Client: A lone tyrosine sits among the hydrophobic and charged residues of this site on bacterial tRNA pseudouridine synthase B. What suits a nanobody here?

The target: MDRILLIDKPAGMTSHDVVDRVRRVFETRRVGHAGTLDPFATGLLIVGVGDATKRLQSYVGMDKTYEATARLGATSDTFDPEGVVTATVGAIHELPLRDIERVLDLFRGGYEQKAPLHSAKKVGGKKLYELARKGTATEEMRPTKKVDVSELVVTDYTWPSLSFRVRCSSGTYIRSLADDIGRDLGCGAYLTGLRRSAIGDHRIEDATALEDLSGV

The starting nanobody: DVQLVESGGGLVQPGGSLRLSCAASGFISRILATGWFRQAPGKEREFIGAIRRKRGKTYYAVSEKGRFTISRDNSKNTLYLQMNSLRPEDTAVYYCAASYISTVDITPRSDYDYWGQGTLVTVSS

Folding the sequences together gives this model.
């Protein structure tokens, strides 16, 4: 059976874990996905089954929409909760919303973004996260890419929690965006929640919950 | 399981209108899309249109040219097909279908897991 599925990935699973589940349900090894979600993230994962795996590339390049939450006043070496979290010295004062909005304007439209050190990008033939684990990755190794940010909207703000919706080009790291926002605010930040709500015009509301898939 | 029951078919004159209903019962909370198909004599079952259940976004076959409209009443778990300006070539058995697995393309009939028994529409003078 050749399908391209809309799956809602739960937290705590890798994108490959979802692919393995789909392989068991559809009883085929011919399963792949279009665009990785980090294990802590949730939301829309497009999964191809059978010959449909040959058509996945057209979804990889689509714009993505995310609902994100950052914690202000601290940093993480992975830019997310799975890393070593360090409170920013002196970051005890609530920033007013107008300061948040002023900084977000620096990213609206797009910017030159550096990939996280803990990412699958390759440097010198090796994946950057492997170098980061060994302690041999440096800030200079982070590859830079121009990313488009067509929407960036605060959805909730209660210090130290900042929630926002972002629509961005393929290959944008929301982990990097959160870290970059925190740096420009002067207080640090890291991503504490991430949910992909859309890939192009395909919406998470339409997706199959992973636990419901076993009824096939 | 899900059961789908179509109603509202019958005989209508060319240029007339009909509204078909599809009542869903059973484990309807698992339905992610519901659609209408038809099968004319000697032809394969063809897609007319569908609605994604949660968002209510509708999709129509290109050949429709706006004559047919899908709507729903969530309080009654009922899907409707309003058919206007009917022609003799619209004569067919009309089927309601539902899918419990969401796909990027909801037009192939193979993506639908549950089917009603059909309701006959005859367009004749």
């Amino acid at each position: 059976m050749d399908r391209i599925l809309l799956i809602d990935k739960p937290a705590g699973m890798t994108s490959h874990d979802v692919v393995d589940r789909v392989r068991r349900v559809f009883e085929t090894r011919r399963v792949g996905h279009a665009g990785t979600l980090d294990p802590f993230a949730t939301g829309l994962l497009i999964v191809g089954v059978g010959d449909a795996t040959k058509r996945l590339q057209s979804y990889v390049g689509m714009d993505k929409t995310y609902e994100a939450t950052a914690r202000l006043g601290a940093t993480s070496d992975t830019f997310d909760p799975e890393g070593v979290v360090t409170a920013t010295v002196g970051a005890i004062h609530e920033l007013p919303l107008r300061d948040i909005e002023r900084v977000l304007d620096l990213f609206r439209g797009g910017y030159e973004q550096k990939a996280p050190l803990h990412s699958a990008k390759k440097v010198g033939g090796k994946k950057l996260y492997e170098l980061a684990r060994k302690g041999t990755a440096t800030e200079e190794m982070r590859p830079t890419k121009k990313v488009d940010v067509s929407e960036l909207v605060v959805t909730d703000y209660t210090w130290p929690s900042l929630s926002f919706r972002v629509r961005c080009s393929s290959g944008t790291y929301i982990r990097s965006l959160a870290d970059d926002i925190g740096r420009d605010l002067g207080c640090g930040a890291y991503l504490t929640g991430l949910r992909r709500s859309a890939i192009g015009d395909h919406r998470i509301e339409d997706a199959t919950a992973l636990e419901d898939l076993s009824g096939v | 399981d899900v059961q789908l029951v179509e109603s509202g078919g019958g005989l209508v004159q060319p240029g007339g209108s009909l509204r078909l209903s599809c009542a869903a019962s059973g484990f309807i909370s698992r339905i992610l899309a519901t659609g209408w198909f038809r099968q004319a004599p000697g032809k394969e079952r063809e897609f007319i249109g569908a609605i994604r259940r949660k968002r209510g976004k509708t999709y129509y076959a290109v050949s429709e040219k706006g004559r047919f409209t899908i709507s729903r009443d969530n309080s009654k778990n009922t899907l409707y097909l309003q058919m206007n300006s009917l022609r003799p070539e619209d004569t067919a058995v009309y089927y309601c279908a539902a899918s419990y697995i969401s796909t990027v393309d909801i037009t192939p009939r193979s993506d639908y897991d549950y089917w009603g028994q059909g309701t006959l529409v005859t367009v004749s003078s």

Consultant: Every structure and binding effect here is predicted, so none is an experimental finding. Numbering runs sequentially along each chain, not by an antibody scheme.

That tyrosine, target Tyr59, touches binder Val104 in CDR3, a loop whose backbone pairs with target Ile4 and Leu6. In CDR2, binder Arg52 and Arg55 form salt bridges with target Asp206.

Client: What do the binder mutations Arg30→Phe, Ser102→Arg and Asp111→Trp do?

Consultant: The modelled interface deteriorates sharply, leaving no reliable pose. Originally, Arg30 in CDR1 hydrogen-bonds to target Asp212's backbone, Asp111 pairs with target Arg3, and Ser102 nestles against target Leu6, Asp206, Ala207 and Thr208. Crowding or lost polar contacts could be responsible.

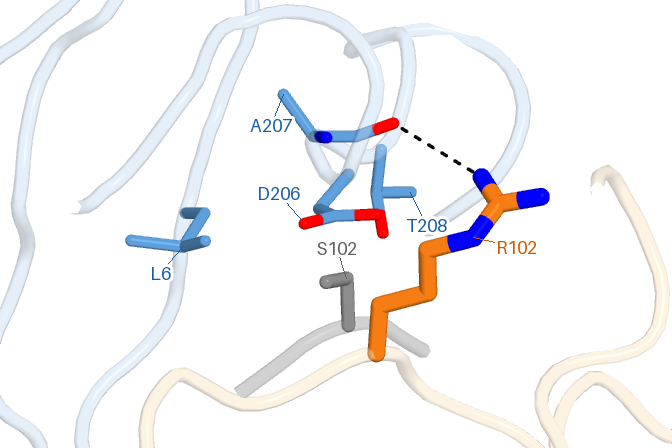
Ser102→Arg beside target Leu6 and Asp206, with the old side chain gray, the new orange and target residues blue. Throughout, dashed lines are the polar contacts of just the one model drawn; some don't hold up in repeat predictions, and the text doesn't count them.

Client: And Arg55→Leu, Tyr100→Phe, Ser102→Met and Asp111→Pro?

Consultant: Again it deteriorates greatly, with no dependable placement. Binder Tyr100 only grazes the target, so likelier causes are the bulk at 102 and removing the charges that pair with target Asp206 and Arg3.

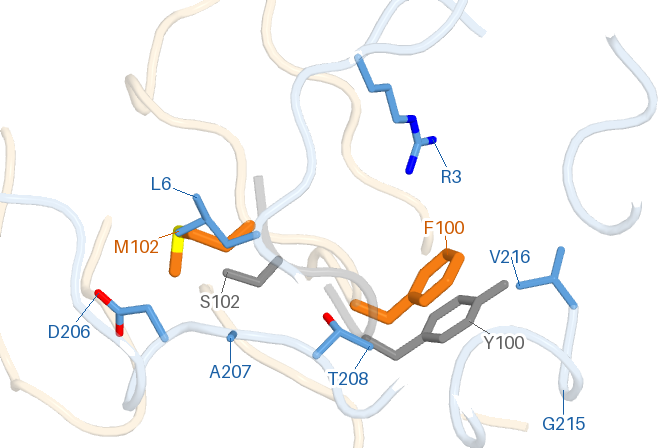
Ser102→Met and Tyr100→Phe near target Leu6, Thr208 and Val216.

Client: What about Leu32→Phe, Ser102→Met and Thr103→Asp?

Consultant: The modelled interface deteriorates severely, and the docking is uncertain. Beforehand, Leu32 rests on target Thr208 and Thr103 on target Arg3. Enlarging position 102 is a recurring suspect, though this mutant cannot isolate it.

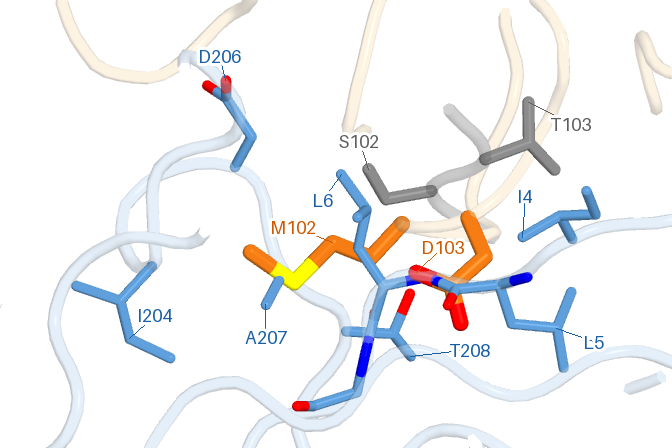
Ser102→Met and Thr103→Asp laid onto the earlier pose, near target Ile4, Leu6 and Asp206.

Client: Ser102→Phe alone, then?

Consultant: That suffices for a large deterioration, with no credible pose. Serine lies close enough for its backbone to hydrogen-bond with target Leu6 and Thr208, so a ring probably cannot fit without displacing the loop.

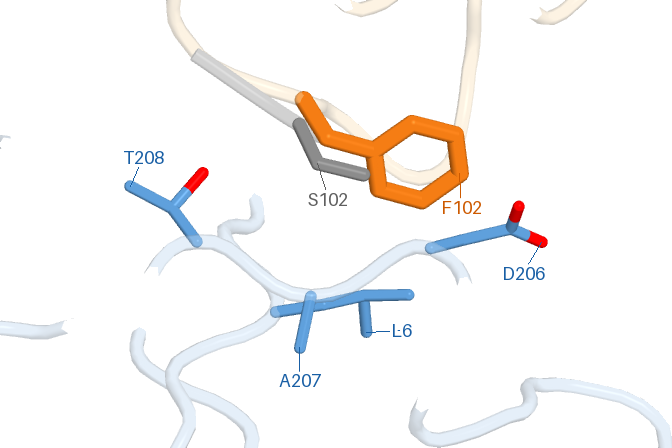
Ser102→Phe among target Leu6, Asp206, Ala207 and Thr208.

Client: How do Arg52→Ala, Thr58→Ile and Ser110→Gly fare?

Consultant: The modelled interface deteriorates heavily, and no arrangement is convincing. Thr58 has no steady target contact, and Ser110 binds target Arg3 through backbone, which glycine retains. That points tentatively to losing Arg52's contact with target Asp206.

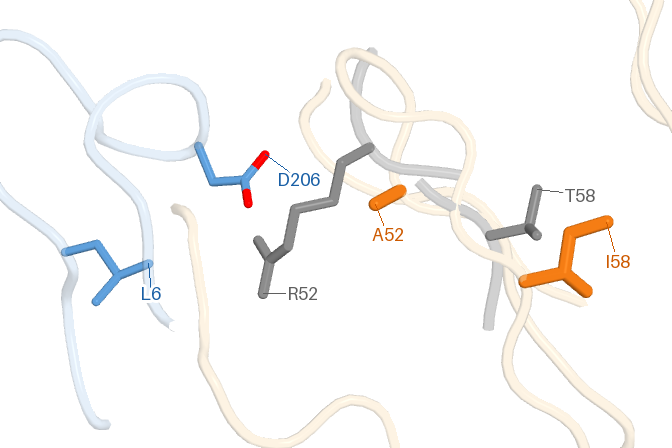
Arg52→Ala and Thr58→Ile with target Leu6 and Asp206.

Client: What happens with Leu32→Tyr?

Consultant: The modelled interface improves, making this the best design so far. Where leucine touches only target Thr208, tyrosine also covers Ala207 and hydrogen-bonds to Asp212 and Ala209's backbone. A ring with a hydroxyl seems suited to this partly polar patch. Elsewhere, binder Ile101 gains contact with target Leu5 and Phe26, while Asp111 trades its salt bridge to target Arg3 for a backbone hydrogen bond.

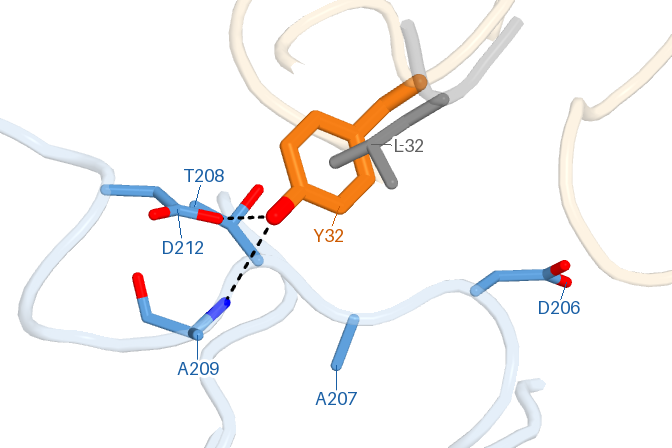
Leu32→Tyr beside target Ala207, Thr208, Ala209 and Asp212.

Client: Keeping Tyr32, what does Arg52→Lys do?

Consultant: The modelled interface deteriorates drastically, with no trustworthy pose. Lysine keeps the positive charge, so arginine's reach or broad, flat tip probably matters against target Asp206.

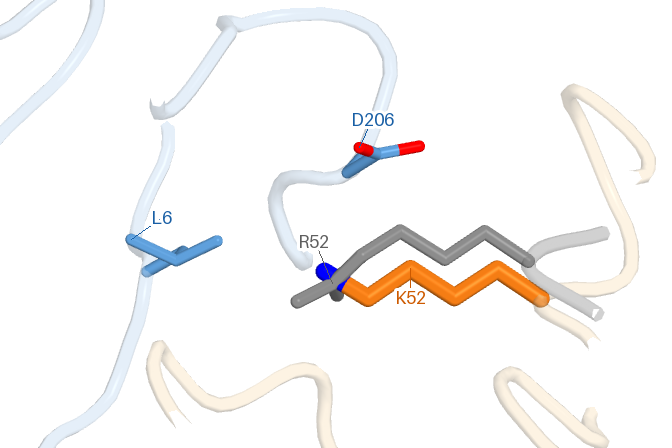
Arg52→Lys near target Leu6 and Asp206.

Client: And Arg30→Ile, Ser99→Glu and Asp113→Tyr?

Consultant: A large deterioration follows. None of the new residues holds a steady contact. Arg30 and Ser99 only brush the target beforehand, but Asp113 has a salt bridge to target Arg3. Losing it may matter, even though binder Asp111 regains its own.

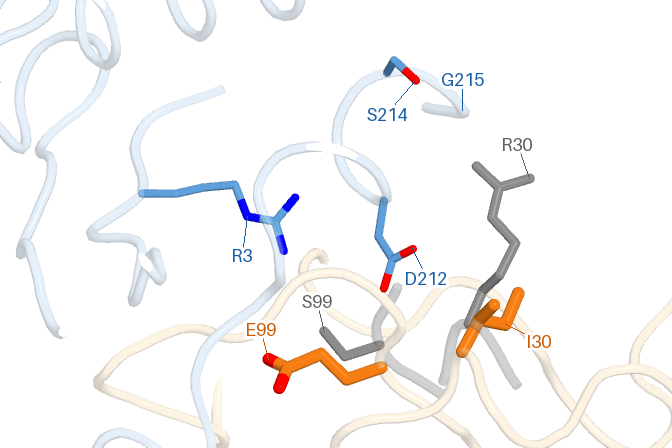
Arg30→Ile and Ser99→Glu with target Arg3 and Asp212.

Client: What about Arg55→Ser, Ser99→Ala and Thr103→Val?

Consultant: The modelled interface is essentially unchanged, so these are not kept. Ser55 hydrogen-bonds to target Asp206 in place of a salt bridge, Ala99 makes no steady contact, and Val103 still touches target Arg3. Binder Arg52's salt bridge also disappears while Asp111's returns, suggesting that charge pairing alone does not explain Arg52's importance.

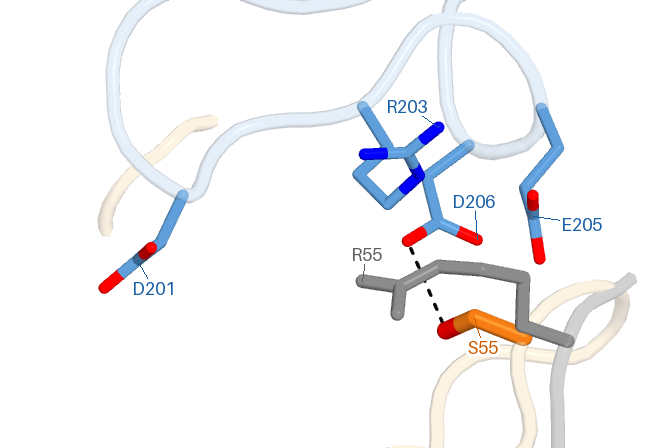
Binder Arg55→Ser beside target Arg203, Glu205 and Asp206.

Client: How about Lys54→Arg, Ser102→Gly, Thr103→Val and Asp111→Ser?

Consultant: Together they improve the modelled interface, and all four enter the best design so far. Arg54 keeps touching target Glu205 and adds a hydrogen bond to target Ala207's backbone. Gly102 preserves the backbone bonds to target Leu6 and Thr208, perhaps fitting more easily. Val103 keeps target Arg3 but loses Ile4, and Ser111 merely grazes that arginine. No single mutation can take the credit.

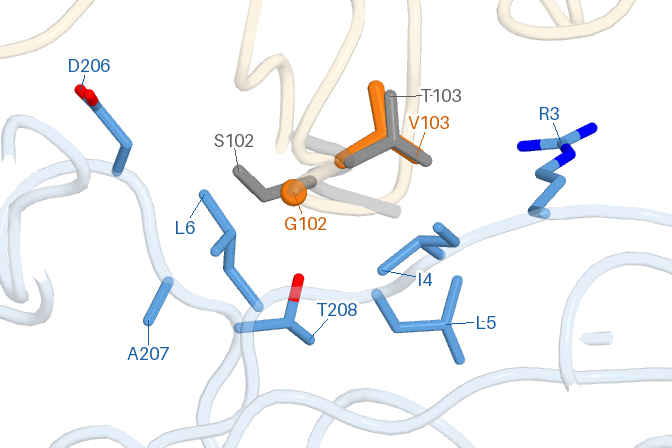
Ser102→Gly and Thr103→Val near target Arg3, Leu6 and Thr208.

Client: From there, Arg30→Thr, Tyr100→Thr and Gly102→Tyr?

Consultant: The modelled interface deteriorates steeply, and the pose is unresolved. Tyr100 has no steady contact to lose, while Arg30's bond to target Asp212 is at risk. Tyrosine at 102 fits the pattern of bulk disrupting a close backbone approach.

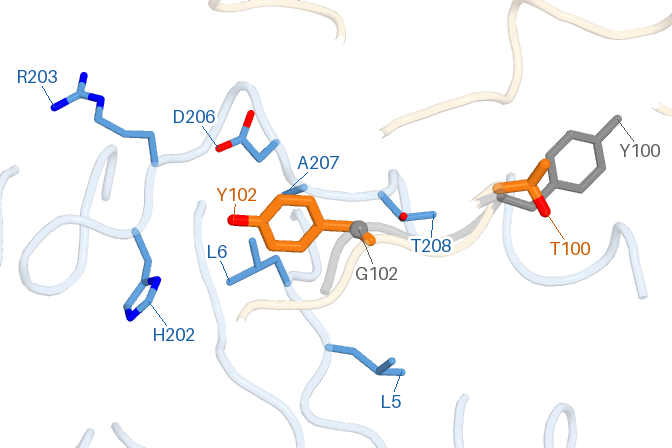
Gly102→Tyr and Tyr100→Thr laid onto the earlier pose, near target Leu6, Asp206 and Thr208.

Client: And Arg30→Ser, Arg52→Gly, Val104→Thr and Ser110→Gly?

Consultant: This mutant's interface deteriorates greatly and cannot be modelled with confidence. The original residues contact target Asp212, Asp206, the Tyr59 pocket and Arg3, respectively. Removing Arg52 is a plausible cause, given the lysine result, but the effects are inseparable here.

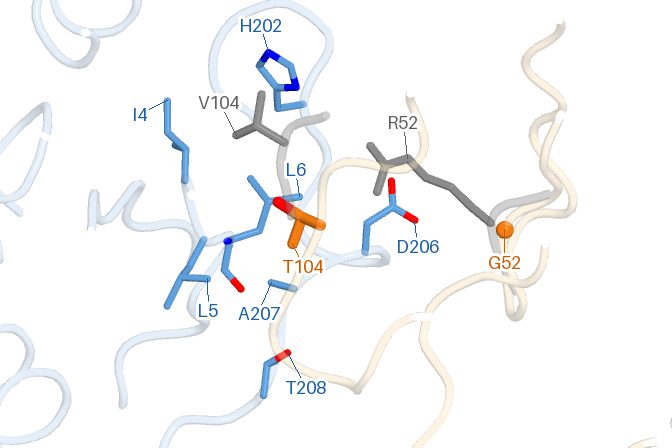
Val104→Thr and Arg52→Gly laid onto the earlier pose, near target Ile4, His202 and Asp206.

Client: What do Tyr32→His, Arg52→Asn and Ile101→Val give?

Consultant: The modelled interface deteriorates. His32 shifts from target Ala207 and Thr208 to Asp206, where Asn52 offers a hydrogen bond instead of a salt bridge. The shorter Val101 keeps target Leu5 and Leu213 but misses Phe26. Thinner packing and the lost charge may both contribute.

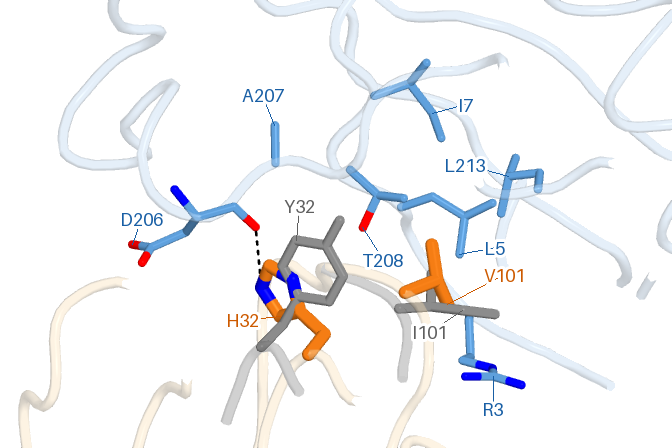
Ile101→Val and Tyr32→His with target Leu5, Asp206 and Leu213.

Client: And Val104→Thr, Asp105→Glu and Pro108→Leu?

Consultant: Here the modelled interface improves, and all three are kept. Thr104, similar in shape to valine, retains the pocket of target Ile4, Leu6, Ile46, Tyr59 and His202, adding a hydrogen bond to that tyrosine. Unlike the shorter aspartate, Glu105 reaches target Ile4 and forms a salt bridge with target Arg55, which Leu108 just brushes. Either new polar contact could help.

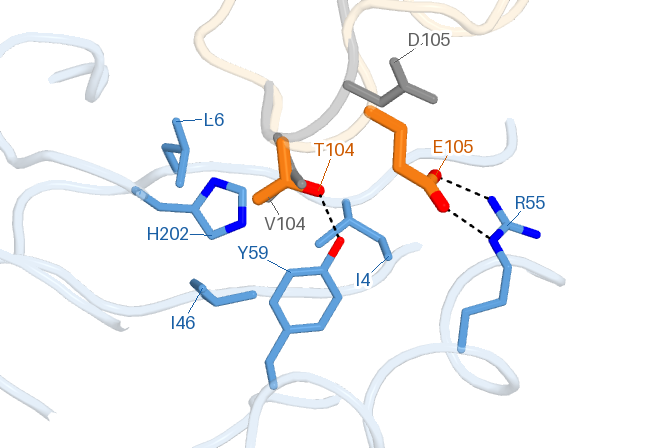
Val104→Thr and Asp105→Glu beside target Ile4, Arg55 and Tyr59.

Client: Which design is best overall?

Consultant: That last mutant, whose predicted interface is confident and far better than the starting one: DVQLVESGGGLVQPGGSLRLSCAASGFISRIYATGWFRQAPGKEREFIGAIRRRRGKTYYAVSEKGRFTISRDNSKNTLYLQMNSLRPEDTAVYYCAASYIGVTEITLRSSYDYWGQGTLVTVSS

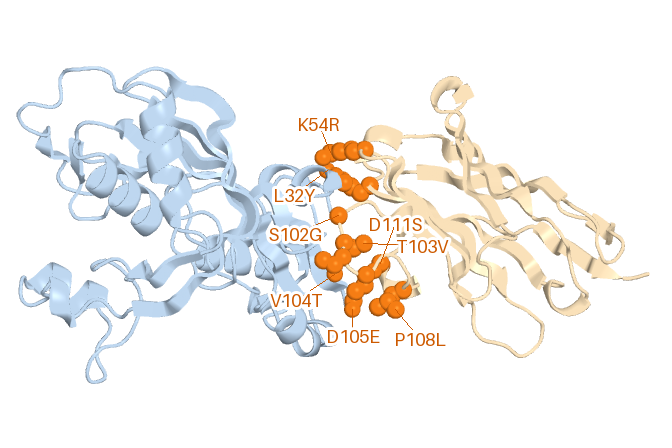
The final complex, with the target pale blue, the binder pale orange and side chains that differ from the start as orange spheres.

Client: So what does this target want from a binder?

Consultant: The predictions favor a CDR3 backbone lying against target Ile4 and Leu6, with glycine or serine at binder position 102. Around it, they favor isoleucine at 101 for target Leu5, Phe26 and Leu213, a compact branched residue such as threonine at 104 for the Tyr59 pocket, and acidic residues at 105 and 113 facing target Arg55 and Arg3.

Outside CDR3, they favor tyrosine at 32 against target Thr208, arginine at 52 against target Asp206, and perhaps arginine at 54. Only positions 32, 52 and 102 have evidence from single mutations. The clearest things to avoid are bulk at 102 and replacing Arg52, even with lysine.